A threonine on a helix of Rhodopirellula thioredoxin sat in the midst of this binding site, with side chains from a nanobody's CDR1 and CDR2 gathered around it. The structures and binding effects described here were all computed, not measured in a laboratory.

The target sequence was: MEEDKPLMVVVGAPWCPACETLKKTTIANMQNSGELDGVSVALVDRDAEPELAKTLMENEKMIPQIILYSKTEDGRWSRRKLTGYQPVQPVRSLIKRVTATLGRG

The starting nanobody was: QVQLQESGGGLVQAGGSLRLSCAASGSISSIIVMGWYRQAPGKEREQVAGINPSGYTSYADSVKGRFTISRDNDTVYLQMNSLKPEDTAVYYCAAFTPLGNSPKLRINYWGQGTQVTVSS

Here is the predicted structure of the unmutated complex.
């Protein structure tokens, strides 16, 4: 069965306190609660992978970034982004927005 | 698992053009970036170009304006124009994917490489 989960990319750097807090609190809490089971997640270190990060961040340079890619019913990709530290609620809302099922709950 | 197969390399005169292709197969729905890298003998591998799921492209400064990455479904292309002897290298296709539900680093997949040789 093909995996059509949304792809969530978190771009940060180890010297960036907001990036570490996002990863260690918000992302970790959502992982532990099962909220990310329907999402494929990748953590990207901007300094270790500068070219990959550039391709994902596009024209925006601020970190952290949470970038959510989802494939719509017509086969095209949509991209949505949050910049800066985020608590759980905005990230939860972002994921609900792109869920292919009736995620208005 | 993702499998990548490059084609289109060869010998070309300086100023000429080549088009590289990379066909991806396997678990391709989770690929977040595809790209082209190159390695000349005795040098470090370097990124040439990348493309994200929404179609945004990025390039190394050394190839901007001469190379164009594009994607058609599971195939990625590199159009190489105005080739210089300095572009001589093995060119590798690469794919970057996440690991399922875990917040782990992406897994890199590489093709076998295709030789591009630009003569003076």
């Amino acid at each position: 069965m093909e995996e059509d989960k949304p792809l969530m990319v978190v771009v940060g750097a180890p010297w960036c306190p907001a990036c570490e807090t996002l990863k260690k609190t918000t992302i970790a809490n959502m992982q532990n609660s099962g909220e990310l089971d329907g999402v494929s997640v990748a953590l990207v270190d901007r300094d270790a992978e500068p070219e990959l990060a550039k391709t994902l961040m596009e024209n925006e340079k601020m970190i952290p970034q949470i970038i959510l890619y989802s494939k719509t019913e017509d086969g095209r990709w949509s991209r949505r982004k949050l910049t800066g530290y985020q608590p759980v609620q905005p990230v939860r809302s972002l994921i609900k927005r792109v869920t292919a099922t009736l995620g208005r709950g | 698992q993702v499998q990548l197969q490059e084609s289109g390399g060869g010998l070309v005169q300086a100023g000429g053009s080549l088009r590289l292709s990379c066909a991806a197969s396997g678990s391709i729905s989770s690929i977040i970036v595809m790209g082209w890298y190159r390695q000349a003998p005795g040098k470090e591998r370097e990124q040439v170009a990348g493309i994200n799921p929404s179609g945004y492209t990025s390039y190394a400064d050394s190839v901007k304006g001469r190379f164009t990455i594009s994607r058609d479904n599971d195939t990625v292309y590199l159009q190489m124009n105005s080739l210089k002897p300095e572009d001589t290298a093995v060119y590798y296709c690469a794919a970057f994917t996440p690991l399922g539900n875990s917040p782990k680093l992406r897994i890199n997949y590489w093709g076998q490489g295709t030789q591009v040789t630009v003569s003076s």

Numbering runs sequentially along each chain, not by an antibody scheme. That threonine, target T55, touched binder V33, N52, Y56 and S58, while CDR3 lay against the target strand spanning S40 to L43. Each round made one change to the reference, the best design up to that point.

Round 1 made P53I in CDR2, where the proline rested against target Y69 and W77. According to the model, the change likely diminished binding. Isoleucine kept both contacts and reached target R79, but binder S54 lost R79 and binder R106 lost its salt bridge to target E49. Proline may have helped hold the loop in shape.

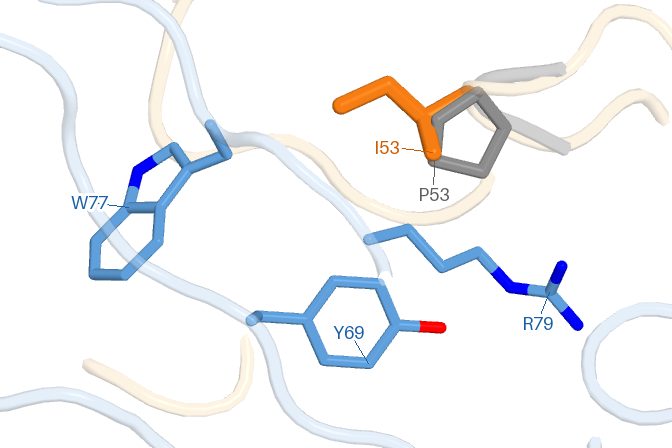
P53I is shown near target Y69, W77 and R79, with the old side chain gray, the new one orange and target residues blue. Dashes in these pictures mark polar contacts in a single prediction; only those that persist from model to model count as bonds in the text.

Round 2 tried Y56R. This CDR2 tyrosine lay against target T55 and E58 and hydrogen-bonded to N59. Here the change lowered predicted binding. Arginine kept the N59 bond and formed a salt bridge with E58, but neither it nor binder N52 packed against T55. The charge pair apparently could not replace the ring's cover of the helix.

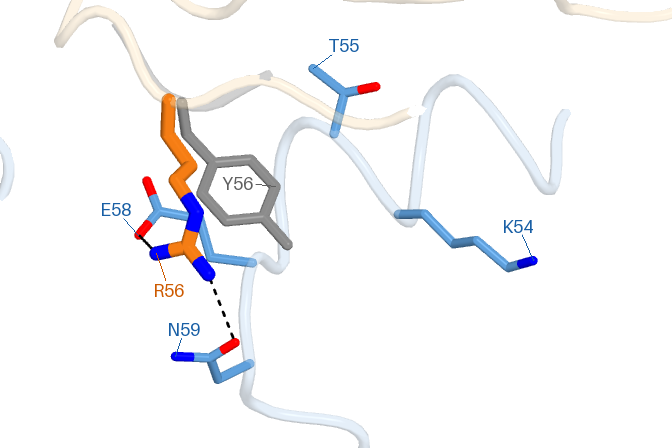
Y56R is shown with target K54, T55, E58 and N59.

Round 3 introduced N52Q in CDR2. The asparagine touched target T55 and hydrogen-bonded to its backbone, as well as to E58 and Y69. Under N52Q, modelled binding was far worse. The nanobody could not be placed with confidence, so no new contacts could be read. One extra methylene may have pushed the amide out of register with its partners.

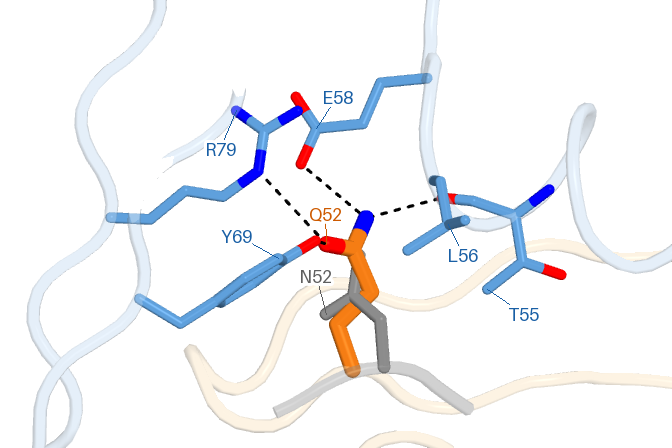
N52Q is shown with target T55, L56, E58, Y69 and R79.

Round 4 made N108D at a CDR3 position with no consistent target contact. For this change, the model expected binding to rise, and it entered the reference. The aspartate lay near target E49, a like charge, so its own contacts did not explain the gain. Binder I32 newly touched target L56, which suggested an indirect effect.

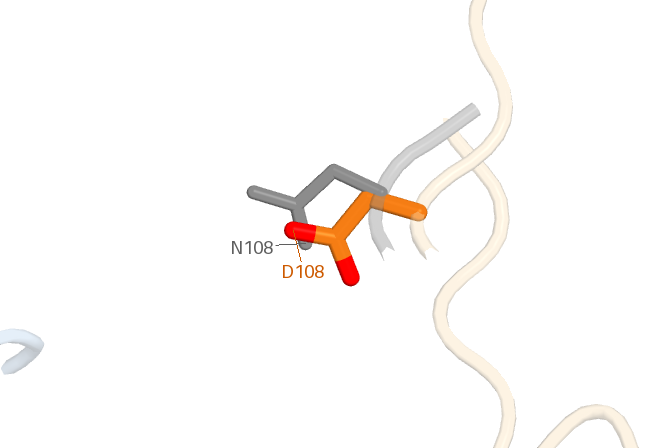
N108D is shown with no target residue near enough to draw.

Round 5 tested P98K, replacing a CDR3 proline that sat on target S40 and A42. The prediction was that binding likely weakened. Lysine left that strand for target E3, L7 and W77, hydrogen-bonding to the backbone of E3 and K5. The nanobody shifted, and binder I32 lost target V9 and L56. The long, charged side chain probably suited the strand poorly.

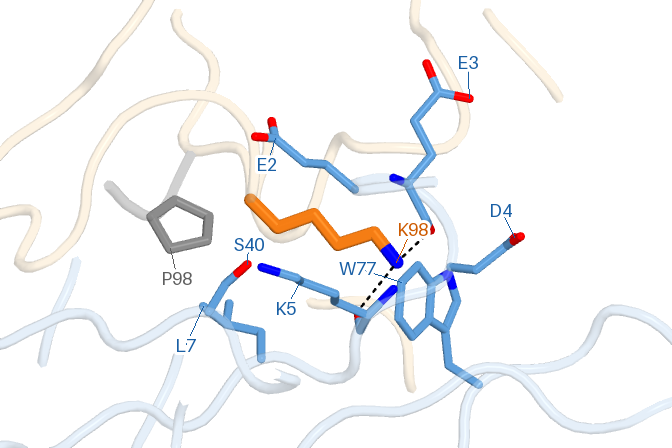
P98K is shown with target E3, K5, L7, S40 and W77.

Round 6 brought I32Y to CDR1, where isoleucine nestled among target L7, V9 and L56. Here the change reduced computed binding. Tyrosine kept L7 and reached target W77 but gave up V9 and L56. This aliphatic patch seemed to fit a branched side chain better than a long, flat one.

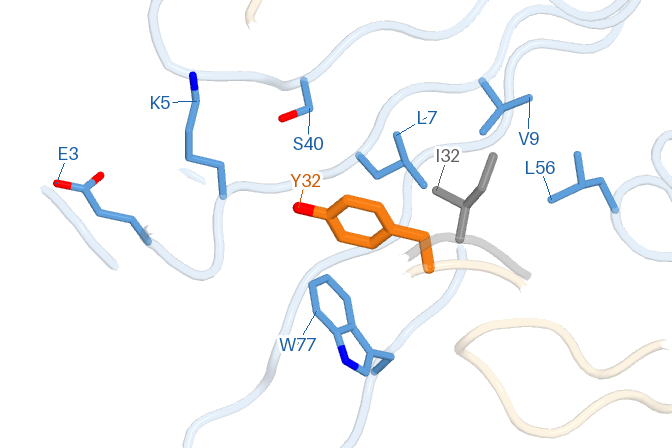
I32Y is shown with target L7, V9, L56 and W77.

Round 7 returned with P53E to the proline against target Y69 and W77. With glutamate there, predicted binding was far worse. It kept both contacts, adding a hydrogen bond to Y69 and a salt bridge to target R79. However, the pose moved, binder N52 lost its bond to Y69, and binder I32 left target V9 and L56. The new polar contacts probably came at the cost of the overall fit.

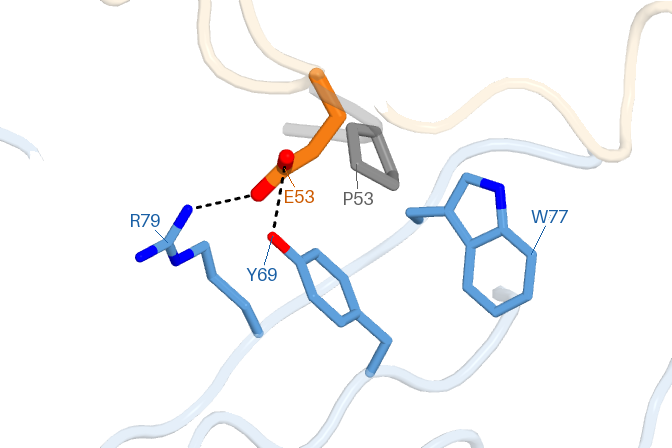
P53E is shown with target Y69, W77 and R79.

Round 8 made S29V in CDR1, where the serine only grazed target E3, L7 and W77 in the reference. The model expected binding to fall. Valine found no lasting partner, and binder I32 lost target L56. A small polar group may be more at home beside the target's acidic N-terminus.

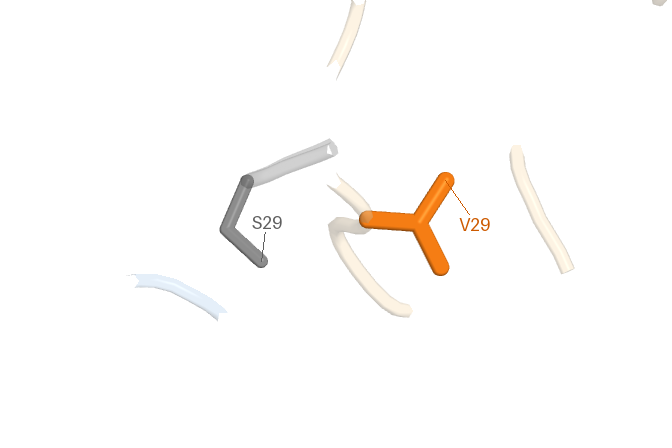
S29V is shown with no target residue near enough to draw.

Round 9 tried S54A. This CDR2 serine hydrogen-bonded to target E58 and leaned on R79. By the model's account, the change likely enhanced binding, and it joined N108D in the reference. Alanine gave up the hydrogen bond but packed against both target Y69 and R79, while binder S29 gained contact with target D4. A hydroxyl must shed water to bind, and this one may not have repaid that cost.

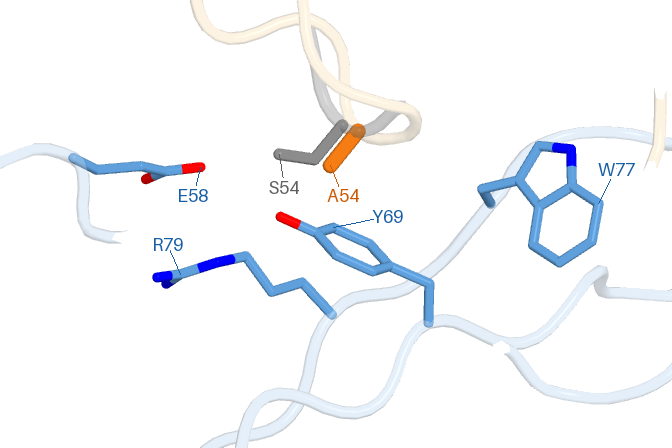
S54A is shown with target E58, Y69, W77 and R79.

Round 10 introduced N101I in CDR3. The asparagine touched and hydrogen-bonded to target D37, and its backbone bonded to target Q31. Here the change lowered predicted binding. Isoleucine made no stable contact, and nearby binder P103 came away from target Q31 and V41. The polar bonds had probably pinned down this stretch of the loop.

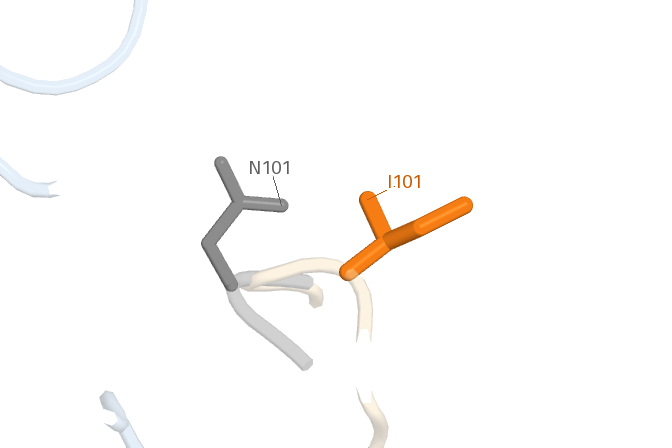
N101I is shown with no target residue near enough to draw.

Round 11 tested F96Y, adding a hydroxyl to the CDR3 ring that rested on target L52. Under F96Y, modelled binding was worse. The ring still met L52, but binder S29, I32 and Y56 lost their packing against target D4, L56 and T55, respectively. Making room for the hydroxyl may have unsettled the wider interface.

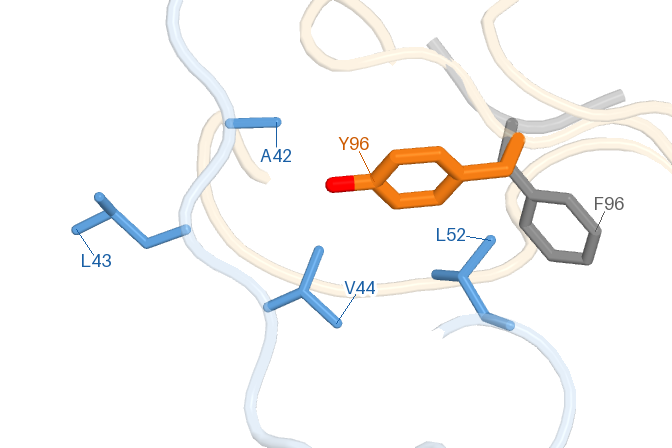
F96Y is shown with target A42, L43, V44 and L52.

Round 12 made P98F at the proline that now lay along target S40, V41 and A42. For this change, the model expected binding to fall steeply. Phenylalanine kept S40 and A42 and traded V41 for target L7, while binder I32 lost target V9 and binder N101 lost its backbone bond to target Q31. As with lysine, a larger residue seemed a poor substitute for a compact one that restrained the backbone.

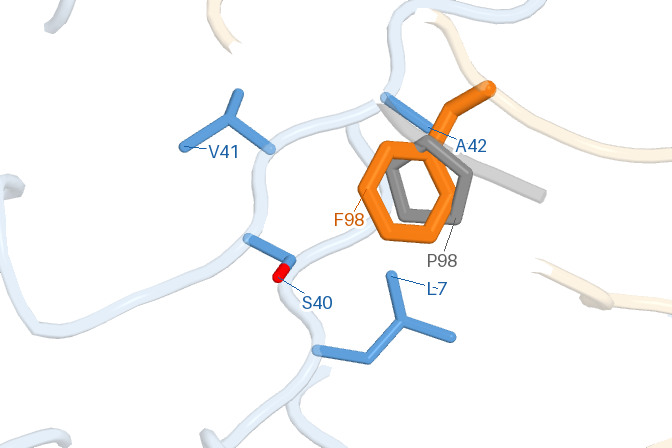
P98F is shown with target L7, S40, V41 and A42.

Round 13 applied Y56N to the tyrosine spanning target T55, E58 and N59. From what the model said, this likely diminished binding greatly. Asparagine touched and hydrogen-bonded to E58 alone, and the backbone of binder Y59 lost its bond to target K54. Both replacements at this position gave up T55, suggesting that the aromatic ring's broad surface mattered.

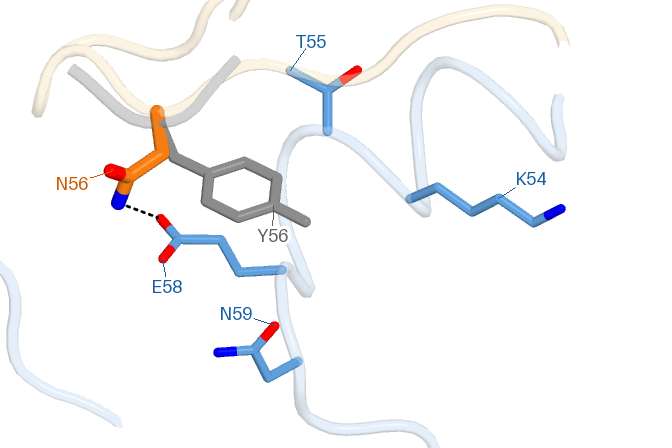
Y56N is shown with target K54, T55, E58 and N59.

Round 14 tried P103Y. This CDR3 proline fitted against target Q31, V41 and L43 and shared a main-chain hydrogen bond with L43. Here the change reduced computed binding. Tyrosine touched target K23, L43 and V44, but the main-chain bond was gone, as was the bond from binder N101 to Q31. The bulky ring probably drew the loop out of alignment with the strand.

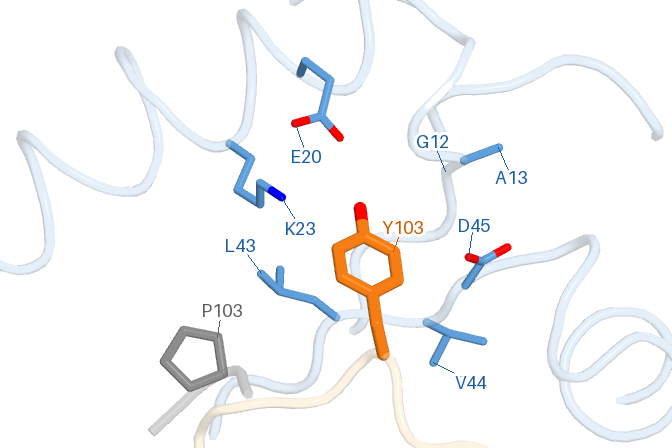
P103Y is shown with target K23, L43, V44 and their neighbours.

Round 15 made N52D, placing a charge where the asparagine hydrogen-bonded to target E58, Y69 and the backbone of T55. Under N52D, predicted binding was far worse. Aspartate kept Y69 but paired with target R79, and the nanobody shifted. Unlike asparagine, a carboxylate cannot donate hydrogen bonds to a backbone carbonyl or to E58, which it would also repel. Together with N52Q, this suggested that both length and donor ability counted.

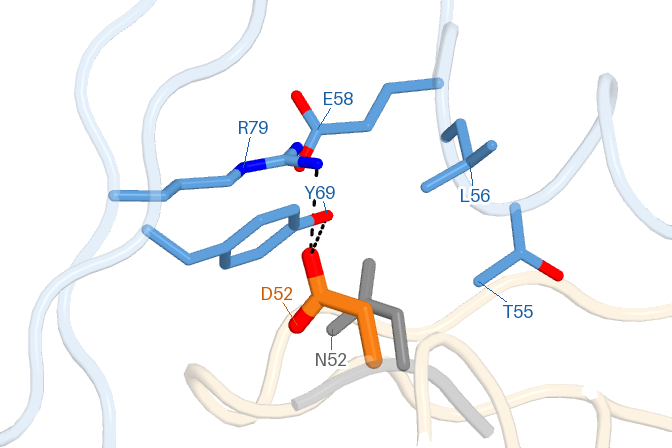
N52D is shown with target T55, L56, E58, Y69 and R79.

Round 16 tested S58Y in CDR2, where serine touched target K54 and T55 and hydrogen-bonded to the latter. The model expected binding to drop. Tyrosine retained only K54, and binder Y59 and P103 lost their backbone bonds to target K54 and L43, respectively. A short side chain probably let the nanobody sit closer to the helix.

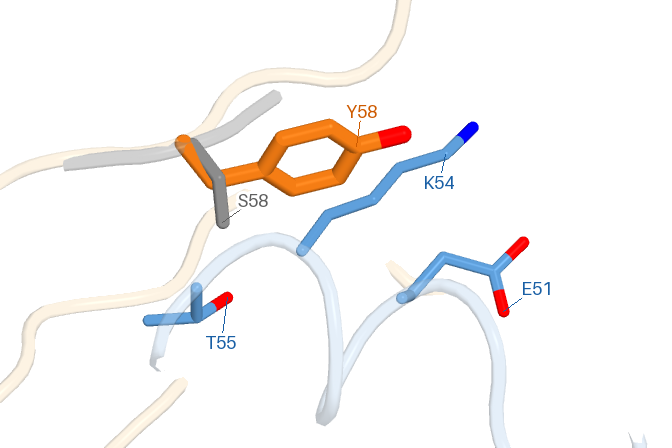
S58Y is shown with target E51, K54 and T55.

The best design overall was S54A/N108D. It was predicted to bind far better than the starting nanobody, and its interface was modelled with confidence.

Its sequence was: QVQLQESGGGLVQAGGSLRLSCAASGSISSIIVMGWYRQAPGKEREQVAGINPAGYTSYADSVKGRFTISRDNDTVYLQMNSLKPEDTAVYYCAAFTPLGNSPKLRIDYWGQGTQVTVSS

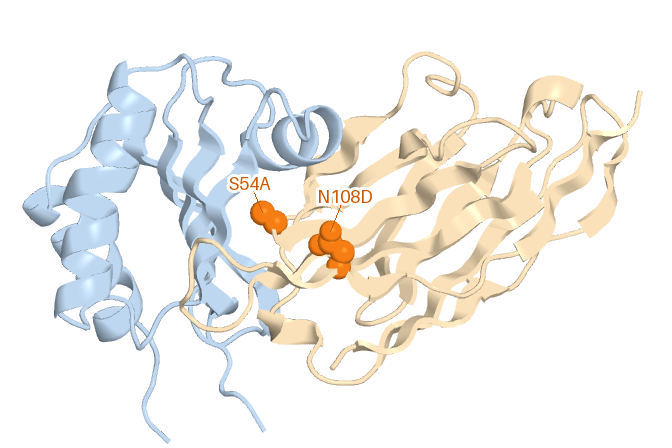
The whole complex is shown with the target pale blue, the binder pale orange and the side chains of S54A/N108D as orange spheres.

Against this target, the predictions favored a closely fitted CDR2 around target T55, E58 and Y69. That meant a short, hydrogen-donating amide at binder N52, a rigid P53, a small nonpolar A54, an aromatic Y56 and a small hydroxyl at S58. On the hydrophobic surface, they favored a branched binder I32 against target L7, V9 and L56, and a plain phenyl ring at binder F96 against target L52. Along the target strand, they preferred prolines at binder P98 and P103, with a polar N101 between them. At the margins, they favored binder S29 and D108, although the aspartate's benefit remained unexplained.

The predictions disfavored adding bulk at fitted positions, replacing the interface prolines, and swapping binder S29 or N101 for branched hydrophobic residues. They also disfavored the new salt bridges to target E58 or R79, each of which came with the loss of existing contacts.